Side-chain replacements in a minibinder against a Pseudomonas Sel1 repeat protein

The binder covers a largely helical surface of a Sel1 repeat family protein from Pseudomonas, where tyrosines and methionines lie among serines and charged side chains. The target sequence used here may be one domain of the protein. All structures and outcomes below are computed, and none has been measured.

Target sequence: MANGMNMGAAIRAGQERKQVMQGCMYSLGWTTDKHATTTLTPASTKAKTQGEEFFEIALADAEAGDPKMQTRVATAYMEGKDAPKDLQEAIRWLDKASAQGYSEASFQLAYIYSGRVDPQYADTQMMLLSIQKAAEQGEGMAQSMLGSMYYSGSNGLPQDTGKAIEWYKKACGNNDANGFLGMGTLYALGHGLKKDPIQAHRFFTKSEELGNPEAAEYRKMLEEHMTEAQIREANGL

Starting binder, 76 residues: GVLEKMLKKFLEKLKESDDREEVEEFKELVVKLVVEDRIEKTGGKSKYRVKMLEISLSSKIKVLIQEKFDNDDDDN

Structure prediction before any mutation:
């Protein structure tokens, strides 16, 4: 047993490890009492779900440093289905994955800081920083979101249509449908680009092909202000 | 669809109203309804990404409000 200075440091380190492990065990319905656990979950009449079993496997890989599993563990803490809901624990895991360059983790940090999981975690500055990091790490949707934020001058960014175009083009390069939608909108309105409904129509078509059904609605509205010759040209006819 | 209908209603409100706050409140309603429809149509899958698209949609509509109310004539 450690004594003296080692006693204080060792006790605190041991308590932190035990606290994390006990929190995980409560999340999964485990107890430290062997007699209680031989009847399975005494607080619940259900055995572990497949999702709870996959969470335990993911947790081991996350502890070993796998950023994809760290993000999956964080998702479970965000949702509160296969683990008890715990956004501070989710952020802890996402920070580890984000620090390894895993762009999905940086994007999920932005989701938490948007307040859309829990309004108490809303933090516009942290959301912007997380989106910027995800975009720099190559996340196409984060890139198109930055484009939209520069376009409107929102979320702490100045309005800068030139930067909006730069970020939308990067998103298009990652085949993000929202990047094409953004470029199409700029061509349709003549914002930062010469107004060009034929190009706008082509960008909306590509956005729809990449899986954005809203792009078809934008294209339909655009067509109400185009000639039939322009529509044929946009369609390659 | 819901986006086309709501955006057209927004454009009508934008033309008719000189009350910026009224137009901003209507934008929030439009954005909410469009996003809720999209979440329903995806069956709830990928809903966090759909909710994050709310920011982009709101930003684009906000530019239209800025053009009416915030000296967009300075661009000319």
């Amino acid at each position: 047993m450690a004594n003296g200075m080692n006693m204080g440091a060792a006790i605190r380190a041991g308590q932190e490890r035990k606290q994390v492990m006990q929190g995980c065990m409560y999340s999964l319905g485990w107890t430290t009492d062997k007699h209680a656990t031989t009847t399975l979950t005494p607080a619940s009449t259900k055995a572990k779900t497949q999702g709870e079993e996959f969470f335990e496997i993911a947790l081991a890989d996350a502890e070993a440093g796998d950023p994809k599993m760290q993000t999956r563990v964080a998702t479970a803490y965000m949702e509160g289905k296969d683990a008890p809901k715990d956004l501070q624990e989710a952020i802890r895991w996402l920070d580890k994955a984000s620090a390894q360059g895993y762009s999905e983790a940086s994007f999920q940090l932005a989701y938490i800081y948007s307040g859309r999981v829990d309004p108490q975690y809303a933090d516009t500055q942290m959301m912007l920083l997380s989106i910027q990091k995800a975009a720099e790490q190559g996340e196409g949707m984060a890139q198109s979101m930055l484009g939209s934020m520069y376009y409107s001058g929102s979320n702490g960014l100045p309005q800068d249509t030139g930067k909006a175009i730069e970020w939308y083009k990067k998103a298009c390069g990652n085949n993000d449908a929202n990047g094409f939608l953004g470029m199409g909108t700029l061509y349709a309105l003549g914002h930062g680009l010469k107004k060009d409904p034929i190009q706008a129509h082509r960008f909306f078509t590509k956005s729809e092909e990449l899986g954005n059904p809203e792009a078809a609605e934008y294209r339909k509205m655009l067509e109400e202000h185009m000639t039939e010759a322009q529509i044929r040209e946009a369609n390659g006819l | 669809g819901v986006l086309e209908k709501m955006l057209k209603k927004f454009l009508e409100k934008l033309k008719e109203s000189d009350d910026r706050e009224e137009v901003e409140e209507f934008k929030e309603l439009v954005v909410k309804l469009v996003v809720e429809d999209r979440i329903e149509k995806t069956g709830g899958k990928s809903k966090y990404r759909v909710k994050m698209l709310e920011i982009s949609l709101s930003s684009k509509i906000k530019v239209l409000i800025q053009e009416k109310f915030d000296n967009d004539d300075d661009d000319n």

In the starting model, the binder's first helix lies against target E217, Y218 and M221, and its second contributes a salt bridge from R38 to target E214. The third runs from target F107 and Y111, past M141 and M145, to Y151 and S152. Each candidate makes one replacement in the parent, the best binder so far.

1. L to D at position 53 ranks far worse. The parent's leucine, in the third helix, rests against target M141, whereas the candidate cannot be placed on the target with confidence. A short, charged side chain probably suits this nonpolar neighbour poorly, and aspartate is also a weaker helix former. Leucine stays.

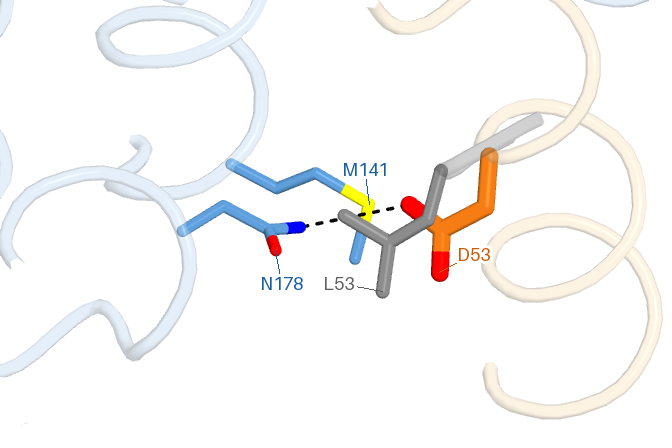
L to D at binder position 53 beside target M141 and N178, with the old side chain gray, the new one orange and target residues blue. The close-ups each come from a single predicted structure, whose polar contacts are dashed; some don't hold up in repeat predictions, and the text doesn't count them.

2. S to A at position 59 leaves the ranking about the same. This third-helix serine touches target S148 and hydrogen bonds to target S152 and S154. Alanine keeps only the S148 contact, which suggests that those bonds add little over what the hydroxyl could make with water. The parent is unchanged.

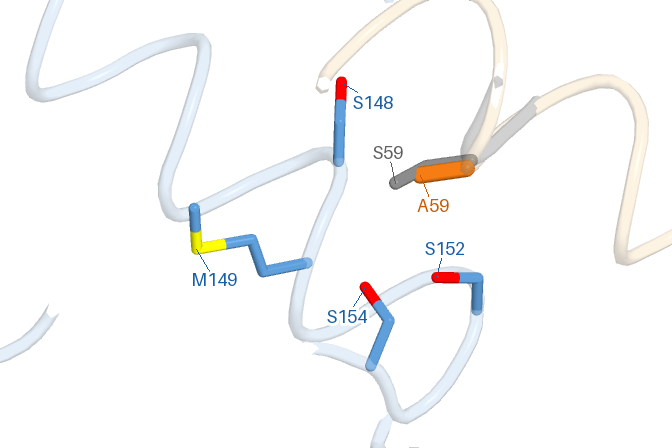
S to A at binder position 59, with target S148, M149, S152 and S154.

3. For E to V at position 4, the predicted effect is strongly negative. The first-helix glutamate lies along target K220 and M221, forms a salt bridge with K220 and makes a backbone hydrogen bond to target E217, though it sits near the negative charge of target E224. Valine yields no reliable model of the complex. Its branching next to the backbone may disturb the start of the helix or its fit to the target, and it is dropped.

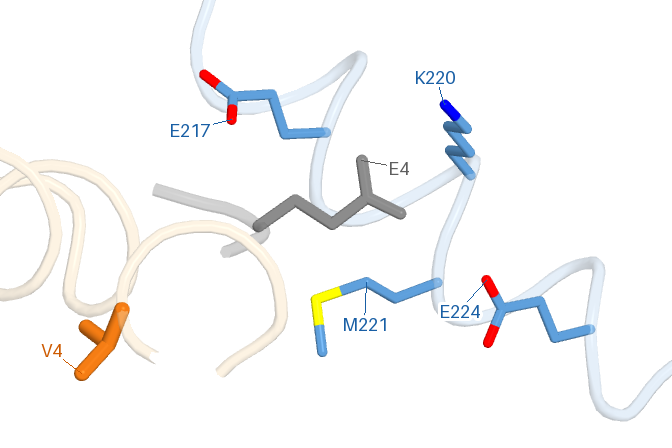
E to V at binder position 4, with the candidate laid onto the parent's pose near target E217, K220, M221 and E224.

4. E to A at position 4 ranks worse. Alanine keeps the backbone bond to target E217 and touches that residue, but reaches neither K220 nor M221. Elsewhere, binder K8 leaves target M221, binder R38 leaves target P213, and binder S59 loses its bond to target S152. A methyl group seems too small to keep this helix well seated, so glutamate remains.

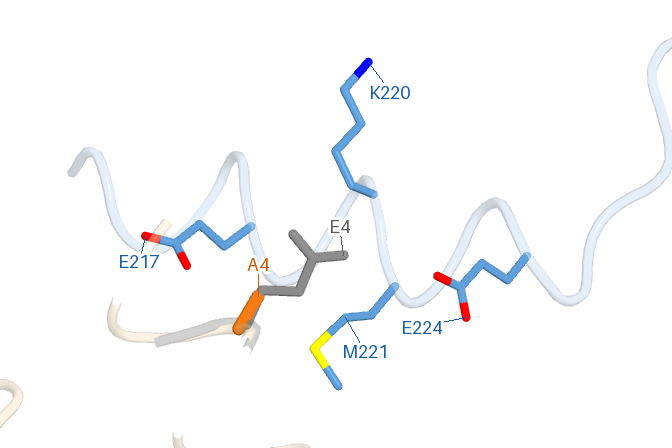
E to A at binder position 4, with target E217, K220, M221 and E224.

5. M to Q at position 52 ranks better. In the third helix, methionine sits against target F107, A110, Y111, S114 and M145. The binder settles differently with glutamine, which contacts target M141, M145 and N178 and hydrogen bonds to S144, D176 and N178. An amide can both donate and accept hydrogen bonds, which plausibly suits this polar cluster.

The movement also brings binder K47, Y48 and L53 against target Y111, M141 and E214, respectively. Binder Y48 and R49 lose their bonds to target E104, and R49 leaves target F107. The gain may therefore reflect the whole rearrangement. This candidate becomes the parent.

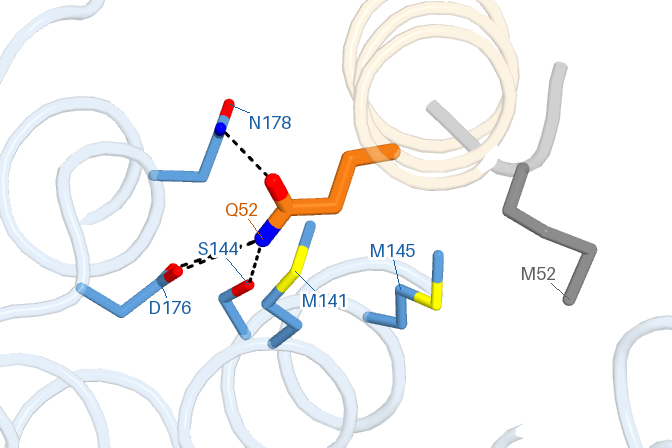
M to Q at binder position 52, with the old binder laid onto the new pose beside target M141, S144, M145, D176 and N178.

6. V to F at position 2 has a large negative predicted effect. Valine, at the start of the first helix, only grazes target E217, yet phenylalanine leaves the binder's placement uncertain. So faint a contact does not explain the loss. Valine is retained.

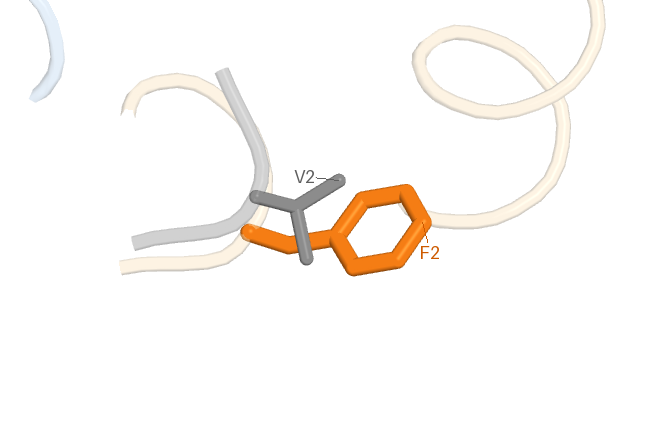
V to F at binder position 2, where no target residue is close enough to be drawn.

7. Q to R at position 66 ranks about level with the parent. Far along the third helix, glutamine hydrogen bonds to target Q159 and the backbone of target S152. Arginine preserves these bonds and also lies against Q159. Either long hydrogen-bond donor appears to serve, and glutamine stays.

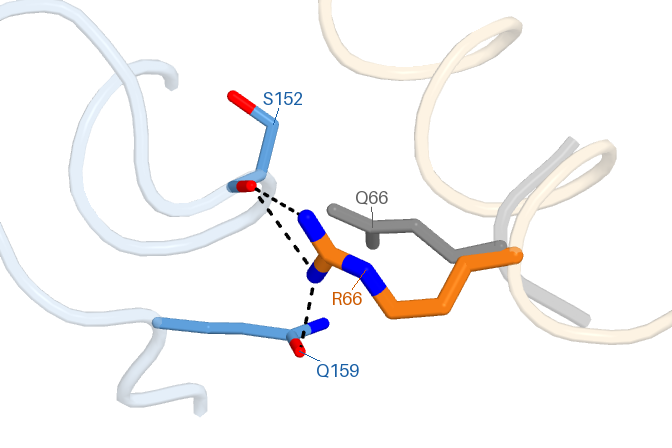
Q to R at binder position 66, with target S152 and Q159.

8. With K to R at position 8, the predicted effect is essentially neutral. Both side chains extend from the first helix across target M221 to form a salt bridge with target E224. Each offers a nonpolar stem and a positive tip, which likely makes them interchangeable here. Lysine is kept.

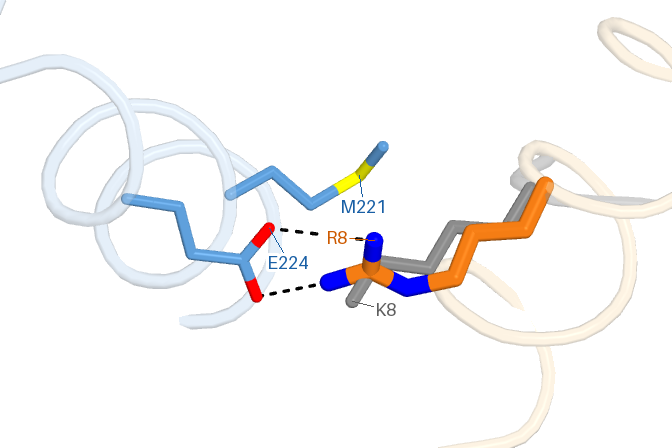
K to R at binder position 8, with target M221 and E224.

9. K to S at position 45 makes little difference to the ranking. The position is in a binder loop, and neither residue has a lasting contact with the target. There is apparently little at the interface to gain or lose, and the parent stands.

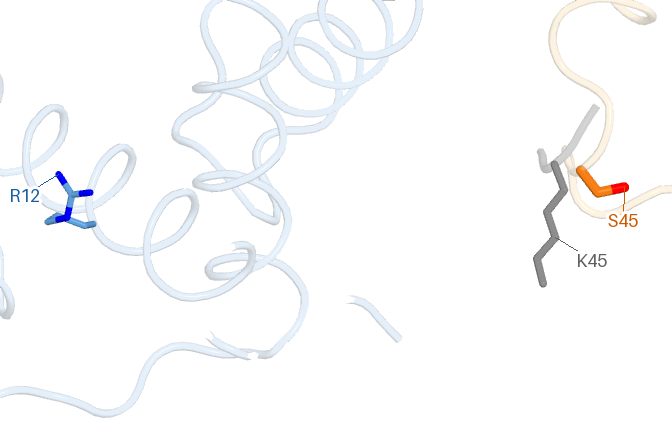
K to S at binder position 45, with target R12.

10. K to I at position 8 ranks far worse. Lysine's contact with target M221 and its salt bridge to E224 both disappear, and isoleucine finds no consistent partner. The binder also moves, and its Q52 loses the hydrogen bond to target N178. Given that arginine is tolerated, the site seems to need reach and positive charge, although this replacement removes both and cannot separate them. Lysine remains.

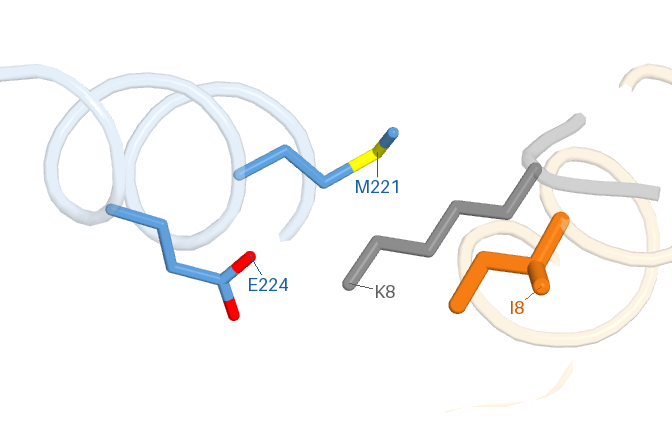
K to I at binder position 8, with target M221 and E224.

11. The predicted effect of L to A at position 3 is negative. From the first helix, leucine nestles against target E214, E217 and Y218. Alanine retains only the backbone hydrogen bond to E217. The likely cost is lost nonpolar contact with the tyrosine ring and the glutamate stems, so leucine stays.

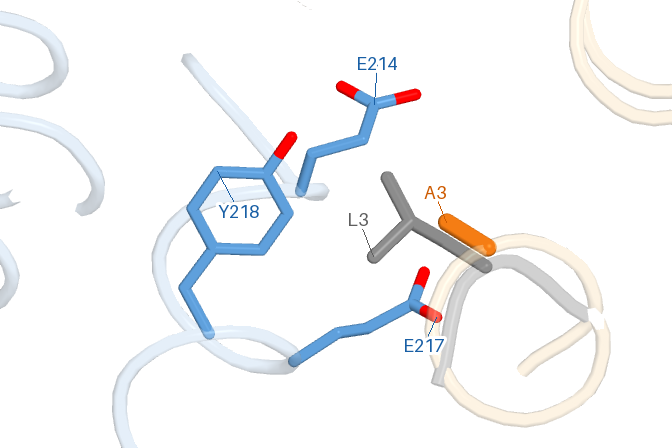
L to A at binder position 3, with target E214, E217 and Y218.

12. G to H at position 1 ranks worse. The terminal glycine just brushes target E217, and histidine makes similarly faint contact with E217 and K220. These contacts give no clear reason for the decline, and glycine is kept.

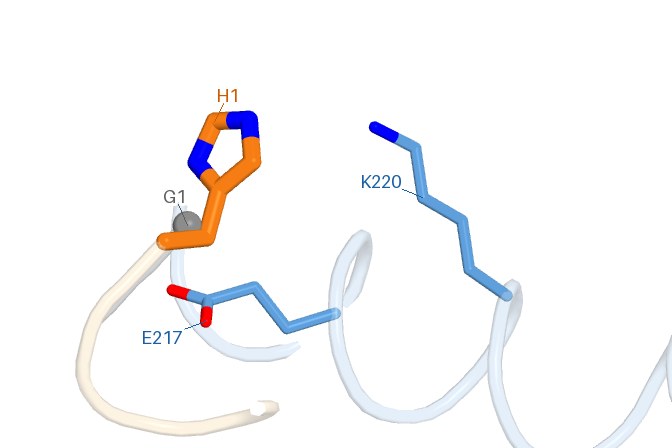
G to H at binder position 1, with target E217 and K220.

13. For K to L at position 60, the predicted effect is strongly positive. In the parent, this third-helix lysine lies against target T185 and Y218, while leucine contacts only Y218. Since no new partner appears, the benefit may come from removing a charge from a partly buried site and presenting a nonpolar side chain to the tyrosine. The candidate is the new parent.

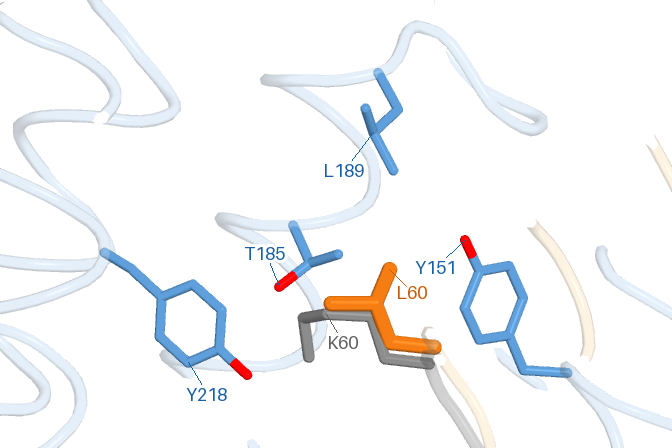
K to L at binder position 60, with target Y151, T185, L189 and Y218.

14. E to M at position 4 ranks about the same as the parent. Methionine keeps the backbone bond to target E217 and lies against E217, K220 and M221. The K220 salt bridge goes, as does the proximity of a negative charge to target E217 and E224. Binder G1 also loses a backbone bond to E217. The salt bridge thus seems dispensable when contact with M221 survives, perhaps because reduced repulsion offsets it. Glutamate stays.

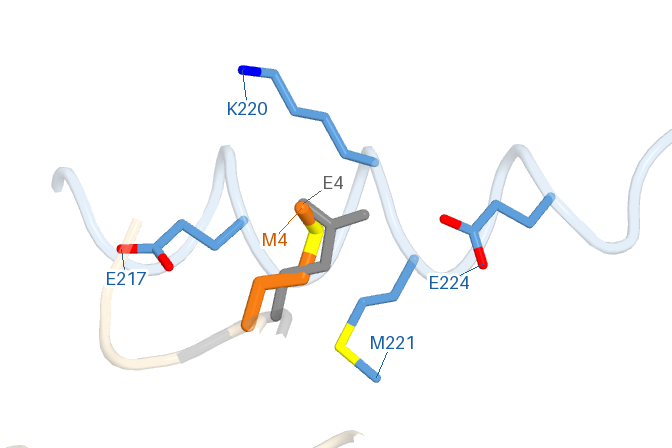
E to M at binder position 4, with target E217, K220, M221 and E224.

15. K to W at position 51 ranks better. The third-helix lysine touches only target M145. Tryptophan keeps that contact and spreads across target F107, A110, Y111, S114, R116, M127 and I131. Its broad ring system probably suits this mostly nonpolar pocket, much of which binder M52 occupied in the starting model. Tryptophan is carried forward.

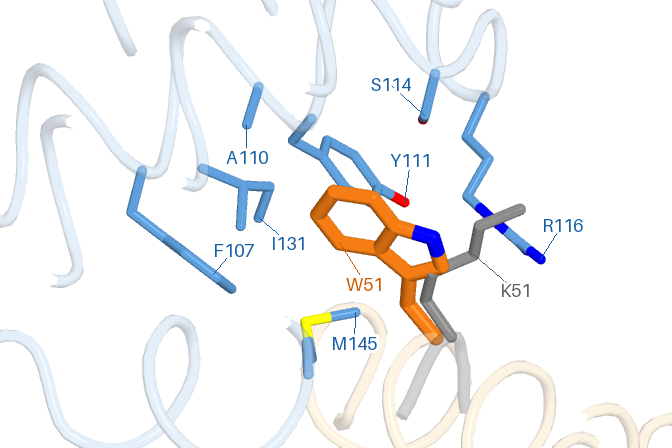
K to W at binder position 51, with target F107, A110, Y111, S114, R116, I131 and M145.

16. E to S at position 67 has no appreciable predicted effect. Glutamate, late in the third helix, hydrogen bonds to H191 in a target loop, while serine makes no persistent contact. This peripheral bond appears to be worth little. The parent keeps glutamate.

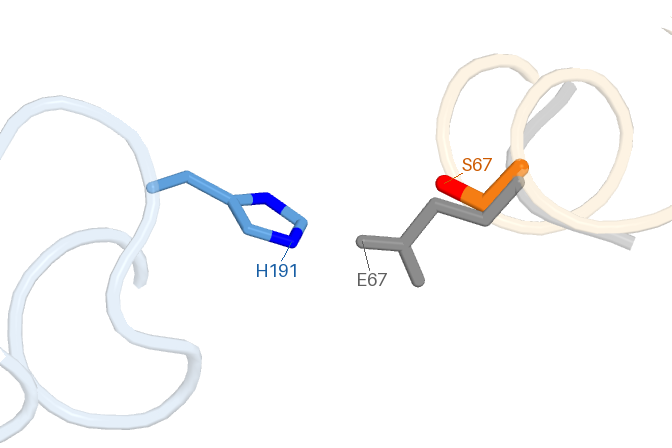
E to S at binder position 67, with target H191.

17. L to V at position 3 leaves the ranking roughly where it is. Valine maintains leucine's contacts with target E214, E217 and Y218, along with the backbone bond to E217. Set beside the alanine result, this suggests that the site needs enough nonpolar bulk to reach those residues but allows some variation in shape. Leucine is retained.

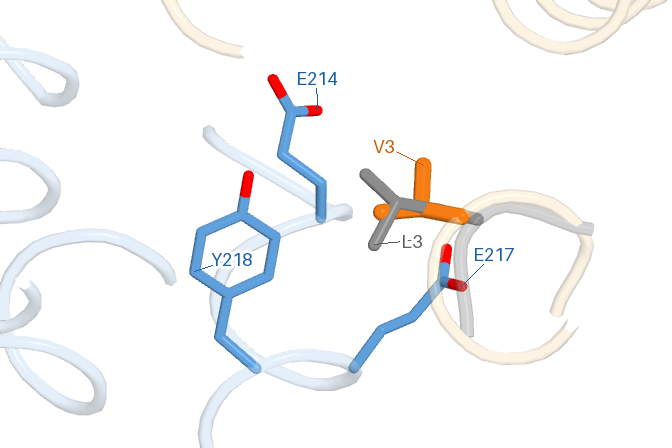
L to V at binder position 3, with target E214, E217 and Y218.

18. With E to D at position 4, the predicted effect is close to neutral. Aspartate preserves the backbone bond to target E217, the K220 salt bridge and the M221 contact. It now rests against E217 instead of K220, and its charge remains near E217 but is farther from target E224. Glutamate, methionine and aspartate all reach M221, which may be what sets them apart from alanine, although alanine and valine are compared with an earlier parent. Glutamate remains.

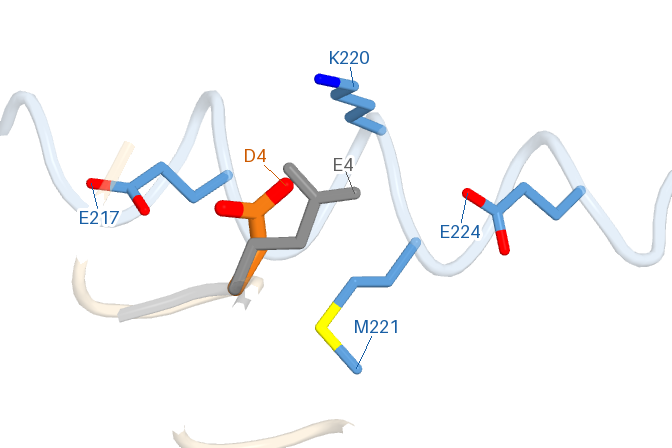
E to D at binder position 4, with target E217, K220, M221 and E224.

The best design overall is candidate 15, which combines M to Q at position 52, K to L at position 60 and K to W at position 51. It ranks far better than the starting binder, and its interface is predicted with confidence.

Final binder: GVLEKMLKKFLEKLKESDDREEVEEFKELVVKLVVEDRIEKTGGKSKYRVWQLEISLSSLIKVLIQEKFDNDDDDN

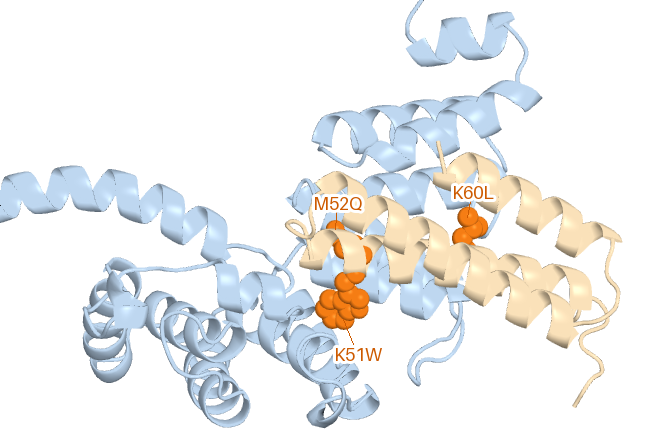
The whole final complex, with the target pale blue, the binder pale orange and the side chains that differ from the start as orange spheres.

On the binder's third helix, the predictions favor a large aromatic at position 51 for the pocket around target F107, Y111 and M145. Beside it, they favor an amide at position 52 for target S144, D176 and N178, and leucine over lysine at position 60, against target Y218. Leucine is also preferred to aspartate at position 53, though that comparison is made only in the starting pose.

On the first helix, they favor leucine or valine at position 3, against target E214, E217 and Y218. Position 4 accepts glutamate, aspartate or methionine, all of which reach target M221. Position 8 does best with lysine or arginine, spanning M221 to pair with target E224.

The replacements to avoid on this helix are alanine at 3 or 4, valine at 4 and isoleucine at 8. Histidine at 1 and phenylalanine at 2 are also disfavored, for reasons the contacts leave open. Binder positions 45, 59, 66 and 67 each tolerate the one alternative tried, so the predictions give these loop and hydrogen-bonding sites lower priority.